User: The target is a ligand-binding SRPBCC domain-containing protein from Bacteroidota: MKINISTQVQQDYLSVKEGFNENLFLKLSPPFPPVKLLRFDGSSKGDLVILELNFLFTRQKWVSEITAEQTNGNEFYFVDEGIELPFFLKKWKHKHRIIRKGKQSLIRDEIEYEGHFGITTLLLYPVLYLQFLYRKPIYKKIFRIK

The starting design is an 86-residue minibinder: GLSPEERKDLELFVKYGQEAFQAALEFVQYKKEDPKKNRKKAEKAFERYAKYMHLLVDVMSKYFTDEELEKVKELVKEVGEKLFAQ

Backbone model:
């Protein structure tokens, strides 16, 4: 199943790229469940991100690897793919895009995910959609005109 | 900063979101373990999921467009229809 959310921001795409660091990643963490950042290498190909998700009845590990990155005159992007996922996820792919729009930028979150069952995939969609929708006001505040 | 109202709404978003997510995972776990024996527990878990998803949408209605939130409402309804059509 796919989620695509776009956010217009006021800074140019190279300035936004510089702001995509560990501190932003922490601010973008979904407000639920509680998340502990165990490892953050960056957004370069081969880099790892390791999280611990604390559900009341279980703790789950999430390991993502950066599988692609590119900067050109039109955009910056990187792709993270889950290599170790919580028990309810089978697949996770998240393309992070920062698209040049003149002196401004469009941030896109492009997610592809699957649960182990069709019903799991359906139940998670409204929750995951809201978690990524939550990012929009954060992006707009952080990347406002200075 | 956030106004007092915005801070309260963020707290409700966190609370309702955690409850909805946990209820969804409980539903999956009950169905995975024993779908026949756990049918009533799974139904109760879905009812909690739907309740908290509704509350989330209500809190978020101040901050997001009706179009953005209507997609969530439609998906929760669709999930309910698929689960109980059998």
């Amino acid at each position: 199943m796919k989620i695509n959310i776009s956010t217009q921001v006021q800074q140019d795409y190279l300035s936004v790229k510089e702001g995509f660091n560990e501190n932003l990643f922490l601010k973008l963490s979904p407000p639920f469940p509680p998340v502990k950042l165990l490892r953050f290498d960056g957004s370069s190909k081969g880099d790892l991100v390791i999280l611990e998700l604390n559900f009341l009845f279980t703790r789950q590990k999430w390991v993502s690897e950066i599988t692609a990155e590119q900067t050109n005159g039109n955009e910056f992007y990187f792709v993270d793919e889950g290599i170790e996922l919580p028990f309810f996820l089978k697949k996770w792919k998240h393309k992070h895009r920062i698209i040049r729009k003149g002196k401004q930028s469009l941030i896109r979150d492009e997610i592809e995910y699957e649960g182990h069952f069709g019903i799991t995939t359906l139940l998670l969609y409204p929750v995951l959609y809201l978690q990524f929708l939550y990012r929009k006001p954060i992006y707009k505040k952080i990347f406002r005109i200075k | 900063g956030l106004s007092p109202e915005e801070r309260k709404d963020l707290e409700l978003f966190v609370k309702y979101g955690q409850e909805a997510f946990q209820a969804a995972l409980e539903f999956v776990q009950y169905k995975k373990e024993d779908p026949k024996k756990n049918r009533k527990k799974a139904e109760k878990a879905f009812e909690r999921y739907a309740k908290y998803m509704h509350l989330l949408v209500d809190v978020m209605s101040k901050y997001f467009t009706d179009e953005e939130l209507e997609k969530v409402k439609e998906l929760v309804k669709e999930v309910g229809e698929k689960l109980f059509a059998q």

Where do they meet?

Advisor: The binder's three helices cover a largely hydrophobic site. It includes a helical stretch of the target from Ile119 to Pro137, and loops bearing Pro31, Phe32, Phe55 to Phe57, Phe87 and Phe88. All structures and binding effects here are inferred by computation, not observed.

User: Each trial is compared with the best design so far, the parent. What does p.Gln22Tyr do?

Advisor: Gln22, in binder helix 1, rests against target Leu56 and Phe57. The mutant is predicted to bind more tightly and becomes the parent. Tyrosine keeps the Leu56 contact and hydrogen-bonds to that residue's backbone, which may steady the loop. Elsewhere, binder Met60 gains contacts while Phe21 and Leu25 lose some.

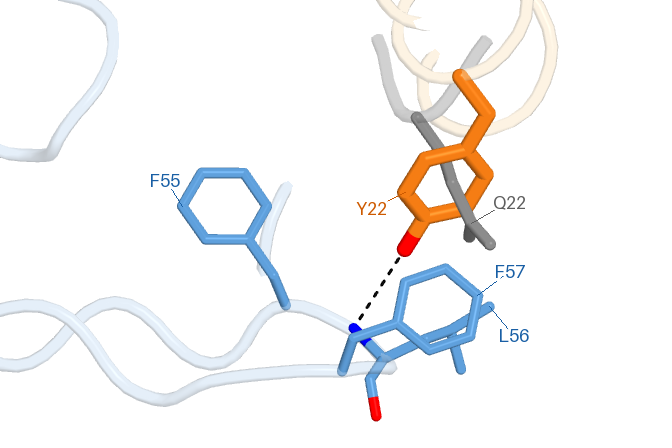
The p.Gln22Tyr mutation, with the old side chain gray, the new one orange, and target Phe55, Leu56 and Phe57 blue. Here and below, any dashes link polar atoms that lie close in one sampled model; the text counts only contacts that most of the models share.

User: What about p.Phe46Leu in helix 2?

Advisor: Phe46 lies against target Leu123. Predicted binding is reduced, so phenylalanine stays. Leucine only grazes Leu123, suggesting that the larger ring is needed to cover this hydrophobic side chain.

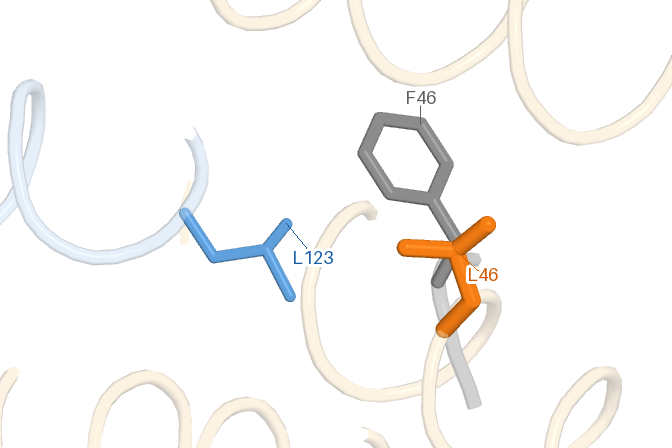
The p.Phe46Leu mutation beside target Leu123.

User: And p.Tyr49Met, one turn along?

Advisor: Tyr49 touches target Leu123 and hydrogen-bonds to its backbone. The mutant is predicted to bind far more weakly and is dropped. Methionine still reaches Leu123, but the hydrogen bond goes, as does binder Leu83's contact with that residue. Either the missing ring or the missing hydroxyl could be responsible.

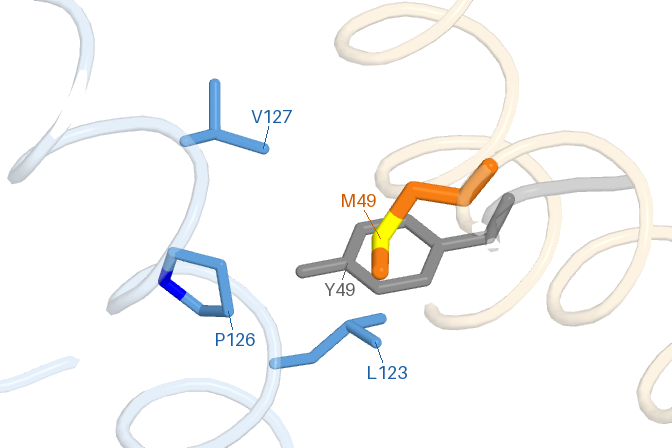
The p.Tyr49Met mutation with target Leu123, Pro126 and Val127.

User: How does p.Leu25Ile fare?

Advisor: Leu25, in helix 1, meets target Phe87. This variant is far inferior by the score, and leucine is retained. Isoleucine contacts target Phe57 instead. It is just as hydrophobic but branches nearer the backbone, so its shape may fit this parent poorly, though the contacts hardly explain so large a loss.

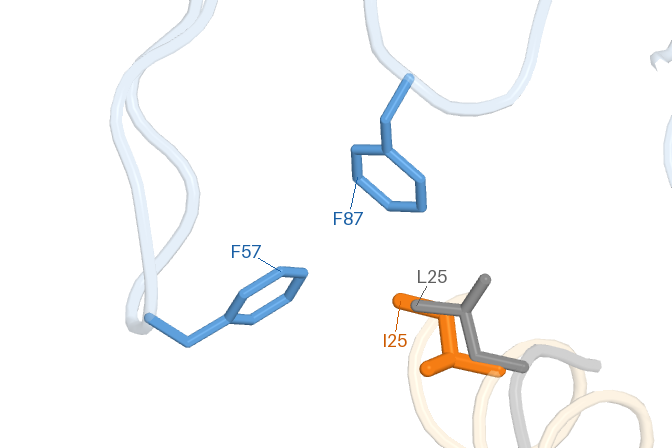
The p.Leu25Ile mutation with target Phe57 and Phe87.

User: What happens with p.Phe13Gln?

Advisor: Phe13, in helix 1, contacts target Pro31, Phe32 and Tyr134. Predicted binding is improved, and Gln13 joins Tyr22 in the parent. Glutamine keeps only the Pro31 contact, and binder Tyr22 loses its hold on target Leu56. However, binder Leu10 now reaches target Pro31, and binder Phe21 reaches target Phe32 and Phe87. Removing the bulky ring may let the helix settle differently against the loops.

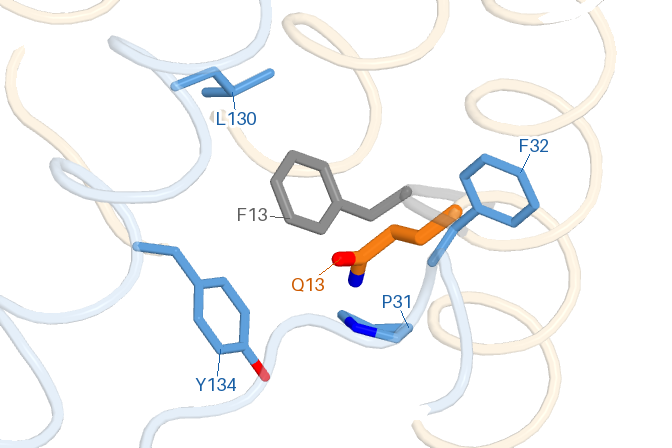
The p.Phe13Gln mutation with target Pro31, Phe32, Leu130 and Tyr134.

User: What does p.Tyr49Phe do?

Advisor: In this parent, Tyr49 touches target Leu123 and Val127 and bonds to the Leu123 backbone. Predicted binding is essentially unchanged, so the parent stands. Phenylalanine gives up the hydrogen bond but contacts both residues, plus target Pro126. Set beside the methionine result, this suggests that the ring matters more than the hydroxyl.

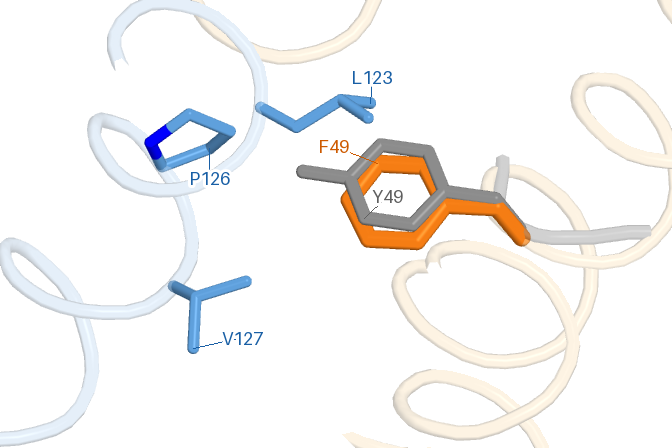
The p.Tyr49Phe mutation with target Leu123, Pro126 and Val127.

User: And p.Met53Phe, also in helix 2?

Advisor: Met53 sits against target Pro126 and Val127. The variant is predicted to bind about as well and is not kept. The ring adds target Leu130, but neighboring contacts are both gained and lost, so the effects of the extra bulk may cancel.

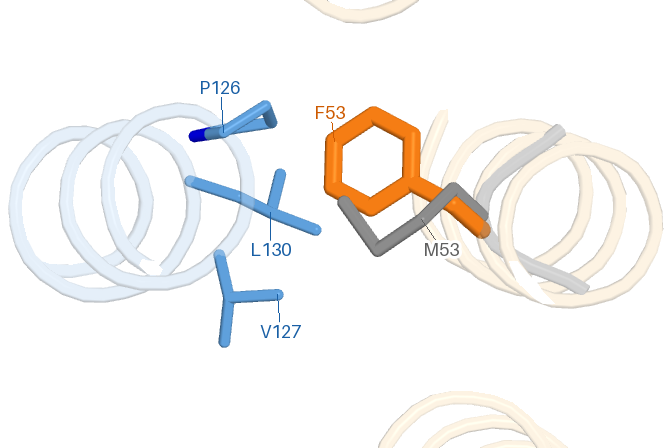
The p.Met53Phe mutation with target Pro126, Val127 and Leu130.

User: What about p.Leu69Pro?

Advisor: Leu69, early in helix 3, has no lasting contact with the target. The mutant is predicted to bind better, so Pro69 is carried forward with Gln13 and Tyr22. Proline itself only brushes target Leu133. Elsewhere, binder Lys71 gains a hydrogen bond to target Tyr129, binder Val57 reaches target Leu130, and binder Val72 trades target Tyr129 for Pro126. Proline restricts the backbone and is often tolerated near a helix's start, so it may help by repositioning helix 3.

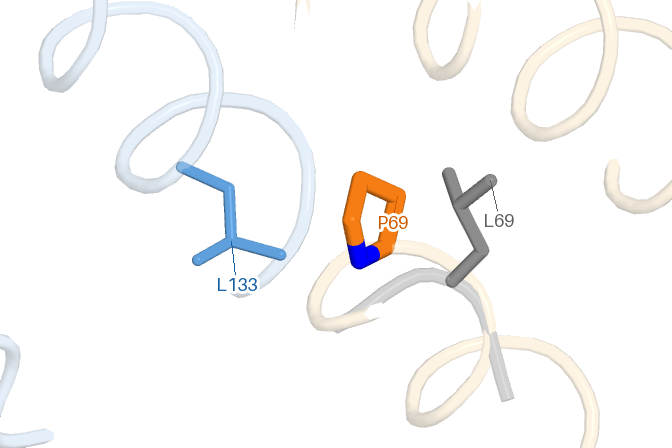
The p.Leu69Pro mutation near target Leu133.

User: How does p.Leu25Val compare with that parent?

Advisor: Leu25 still leans on target Phe87. The two designs are about level by the score, and leucine stays. The shorter valine scarcely reaches Phe87, so that contact seems dispensable here. Valine branches as isoleucine does, which argues against branching alone explaining the earlier loss, although the parents differ.

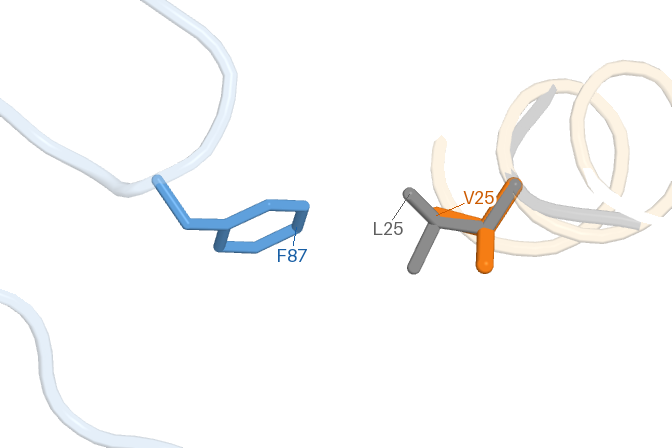
The p.Leu25Val mutation beside target Phe87.

User: What comes of p.Gln18Asn in helix 1?

Advisor: Gln18 contacts target Phe32 and Leu56. Predicted binding hardly moves, leaving the parent in place. The shorter amide keeps only Phe32, while binder Val14 picks up target Pro34, perhaps offsetting the loss.

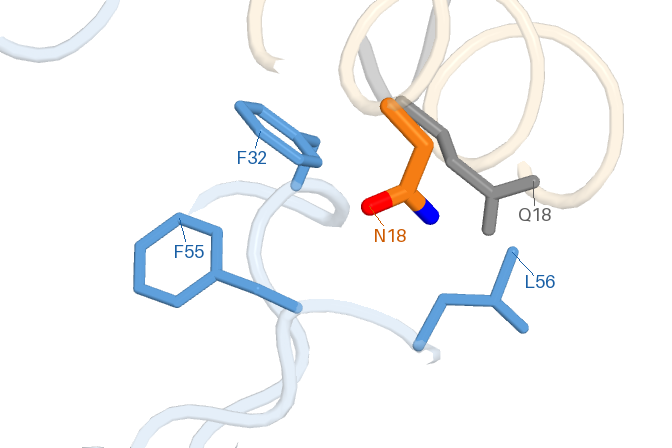
The p.Gln18Asn mutation with target Phe32, Phe55 and Leu56.

User: And p.Glu68Gly in helix 3?

Advisor: Glu68 touches target Leu133 and forms a salt bridge with target Lys136. Predicted binding is about the same, and the mutation is set aside. Glycine makes no lasting contact, but binder Asp66 now pairs with target Lys140. One salt bridge may be standing in for the other.

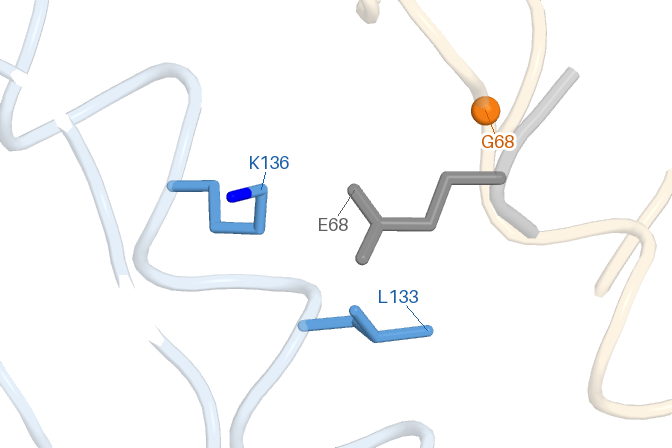
The p.Glu68Gly mutation with target Leu133 and Lys136.

User: What does p.Leu25Asn do?

Advisor: The parent's Leu25 meets target Phe87. The variant is comparable by the score and is not adopted. Like valine, asparagine only skims Phe87. Tolerance of a polar residue suggests that this hydrophobic contact contributes little in the current parent.

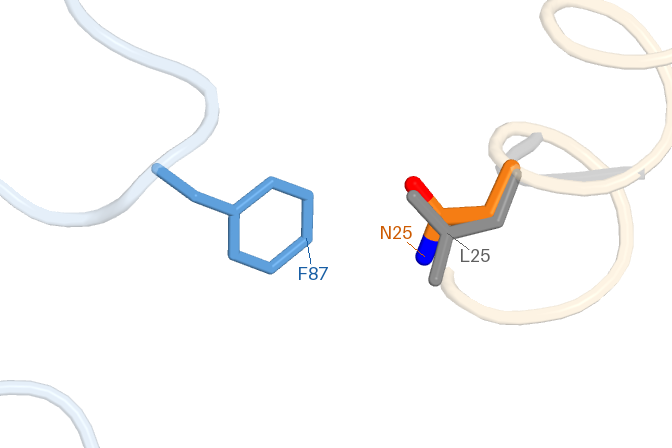
The p.Leu25Asn mutation beside target Phe87.

User: How about p.Leu75Glu?

Advisor: Leu75, in helix 3, lies against target Tyr125, Pro126 and Tyr129. There is no clear change in predicted binding, so leucine remains. Glutamate touches the same residues, probably using its methylene groups while the charged tip stays exposed to water.

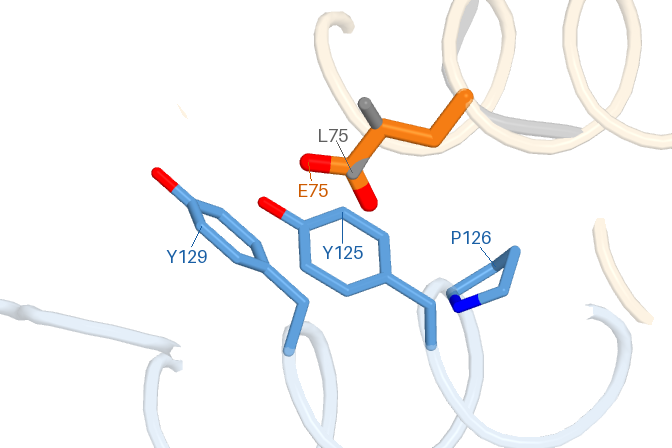
The p.Leu75Glu mutation with target Tyr125, Pro126 and Tyr129.

User: And p.Lys71Ile, on the same helix?

Advisor: Lys71 rests on target Tyr129 and hydrogen-bonds to it. The mutant is predicted to bind about as tightly, and the parent is retained. Isoleucine preserves the contact without the bond. That bond is therefore unlikely to be the sole explanation for the gain from binder Pro69.

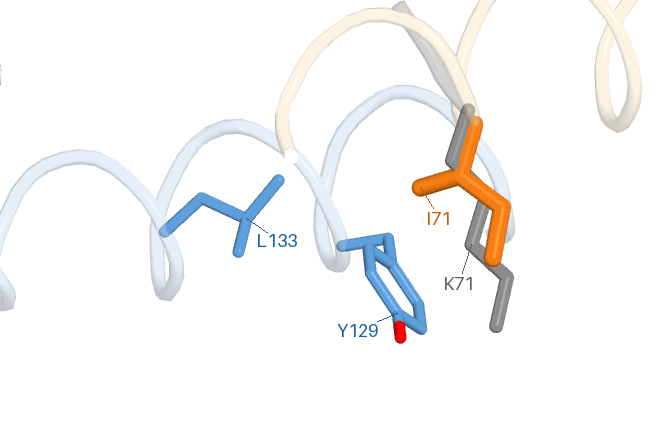
The p.Lys71Ile mutation with target Tyr129 and Leu133.

User: What happens with p.Gly17Gln?

Advisor: Gly17, in helix 1, makes only glancing contact with target Phe32. Predicted binding is effectively unchanged, so glycine stays. Glutamine lies against Phe32 and hydrogen-bonds to its backbone, while binder Gln18 loses target Leu56. The cost of ordering a flexible polar side chain may offset the new bond.

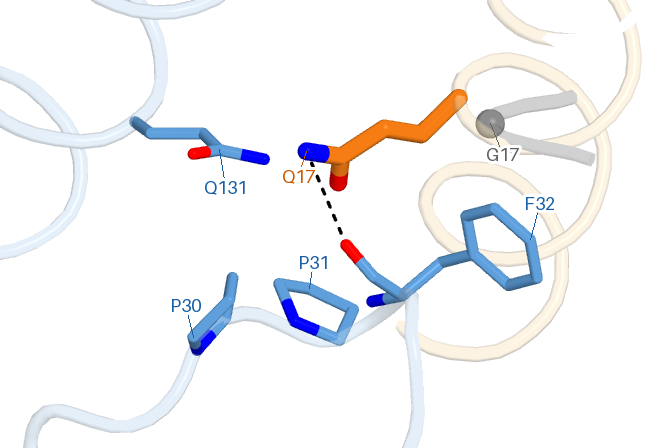
The p.Gly17Gln mutation with target Pro30, Pro31, Phe32 and Gln131.

User: What does p.Tyr49Phe do now that the parent has Pro69?

Advisor: Tyr49 still contacts target Leu123 and Val127, with its bond to the Leu123 backbone. The score again finds little difference, and tyrosine is kept. Phenylalanine covers target Leu123, Pro126 and Val127, supporting the inference that the ring does most of the work.

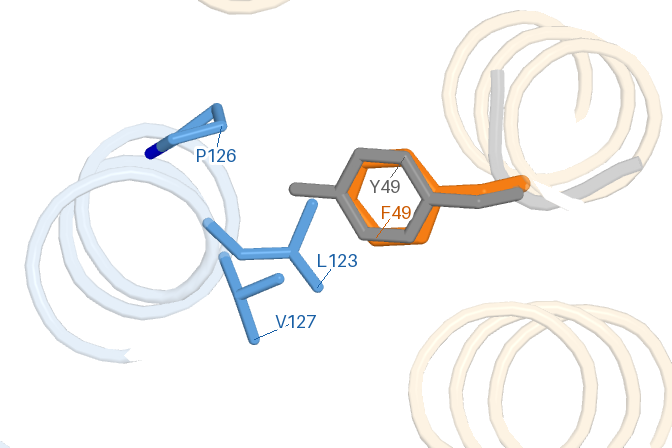
The p.Tyr49Phe mutation beside target Leu123, Pro126 and Val127.

User: And p.Gly17Ala?

Advisor: Gly17 is just within reach of target Phe32. This variant is predicted to bind much like the parent, which stands. Alanine's methyl group makes fuller contact with Phe32, but as with glutamine, filling this space seems to add little.

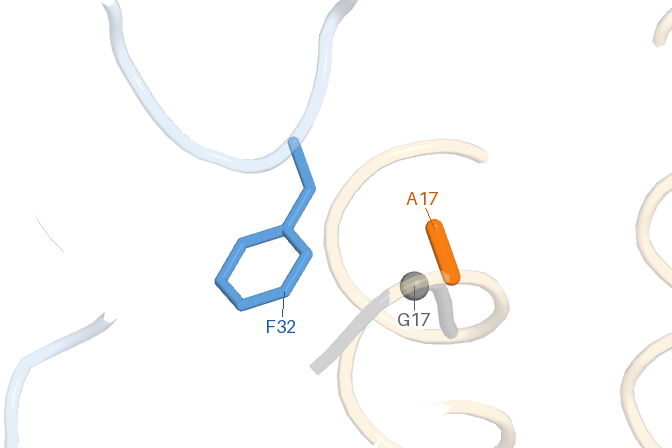
The p.Gly17Ala mutation beside target Phe32.

User: What about the reversal p.Tyr22Gln?

Advisor: Tyr22 now touches target Phe57 and hydrogen-bonds to the backbones of target Phe55 and Phe57. Predicted binding is about unchanged, and tyrosine stays. Glutamine loses both bonds and only grazes Phe57, so the contacts do not explain the tie. Tyrosine's earlier advantage may depend on the surrounding sequence.

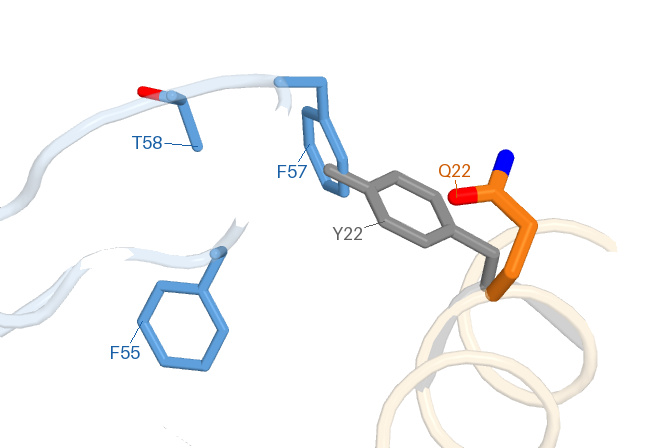
The p.Tyr22Gln mutation with target Phe55, Phe57 and Thr58.

User: Which design is best overall?

Advisor: The one carrying p.Phe13Gln, p.Gln22Tyr and p.Leu69Pro: GLSPEERKDLELQVKYGQEAFYAALEFVQYKKEDPKKNRKKAEKAFERYAKYMHLLVDVMSKYFTDEEPEKVKELVKEVGEKLFAQ

It is predicted to bind far better than the starting design, and its interface is modelled with confidence.

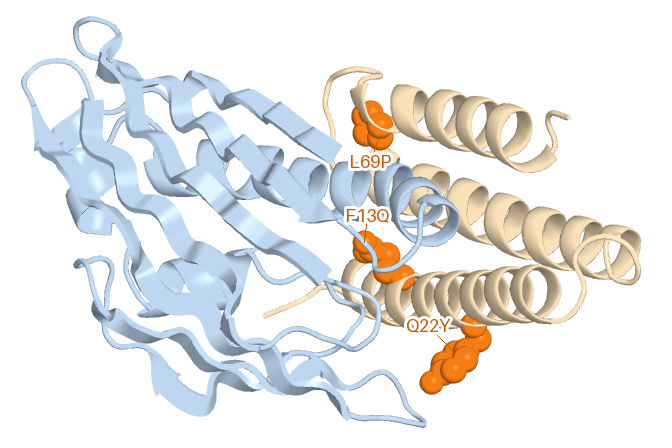
The final complex, with the target pale blue, the binder pale orange, and side chains that differ from the start as orange spheres.

User: So what does this target want from a binder?

Advisor: The predictions favor broad hydrophobic coverage of the target's helical stretch. The clearest preference is for aromatic rings at binder positions 46 and 49, against target Leu123, with either tyrosine or phenylalanine serving at 49. Binder Leu56, Val57, Met60, Val72, Val76, Val79 and Leu83 extend that surface, and binder Phe21 meets the target's loop phenylalanines, though these roles rest on modelled contacts alone.

The predictions also favor glutamine over phenylalanine at binder position 13 and proline over leucine at 69, both probably acting through neighboring contacts. Tyrosine at 22 helps in the starting sequence but is matched by glutamine later.

Binder positions 17, 18, 53, 68, 71 and 75 tolerate the replacements tried, and an added contact or hydrogen bond does not reliably improve predicted binding. The substitutions to avoid are leucine at 46, methionine at 49 and, at least in the parent where it is tried, isoleucine at 25, a position that later accepts the smaller valine or asparagine.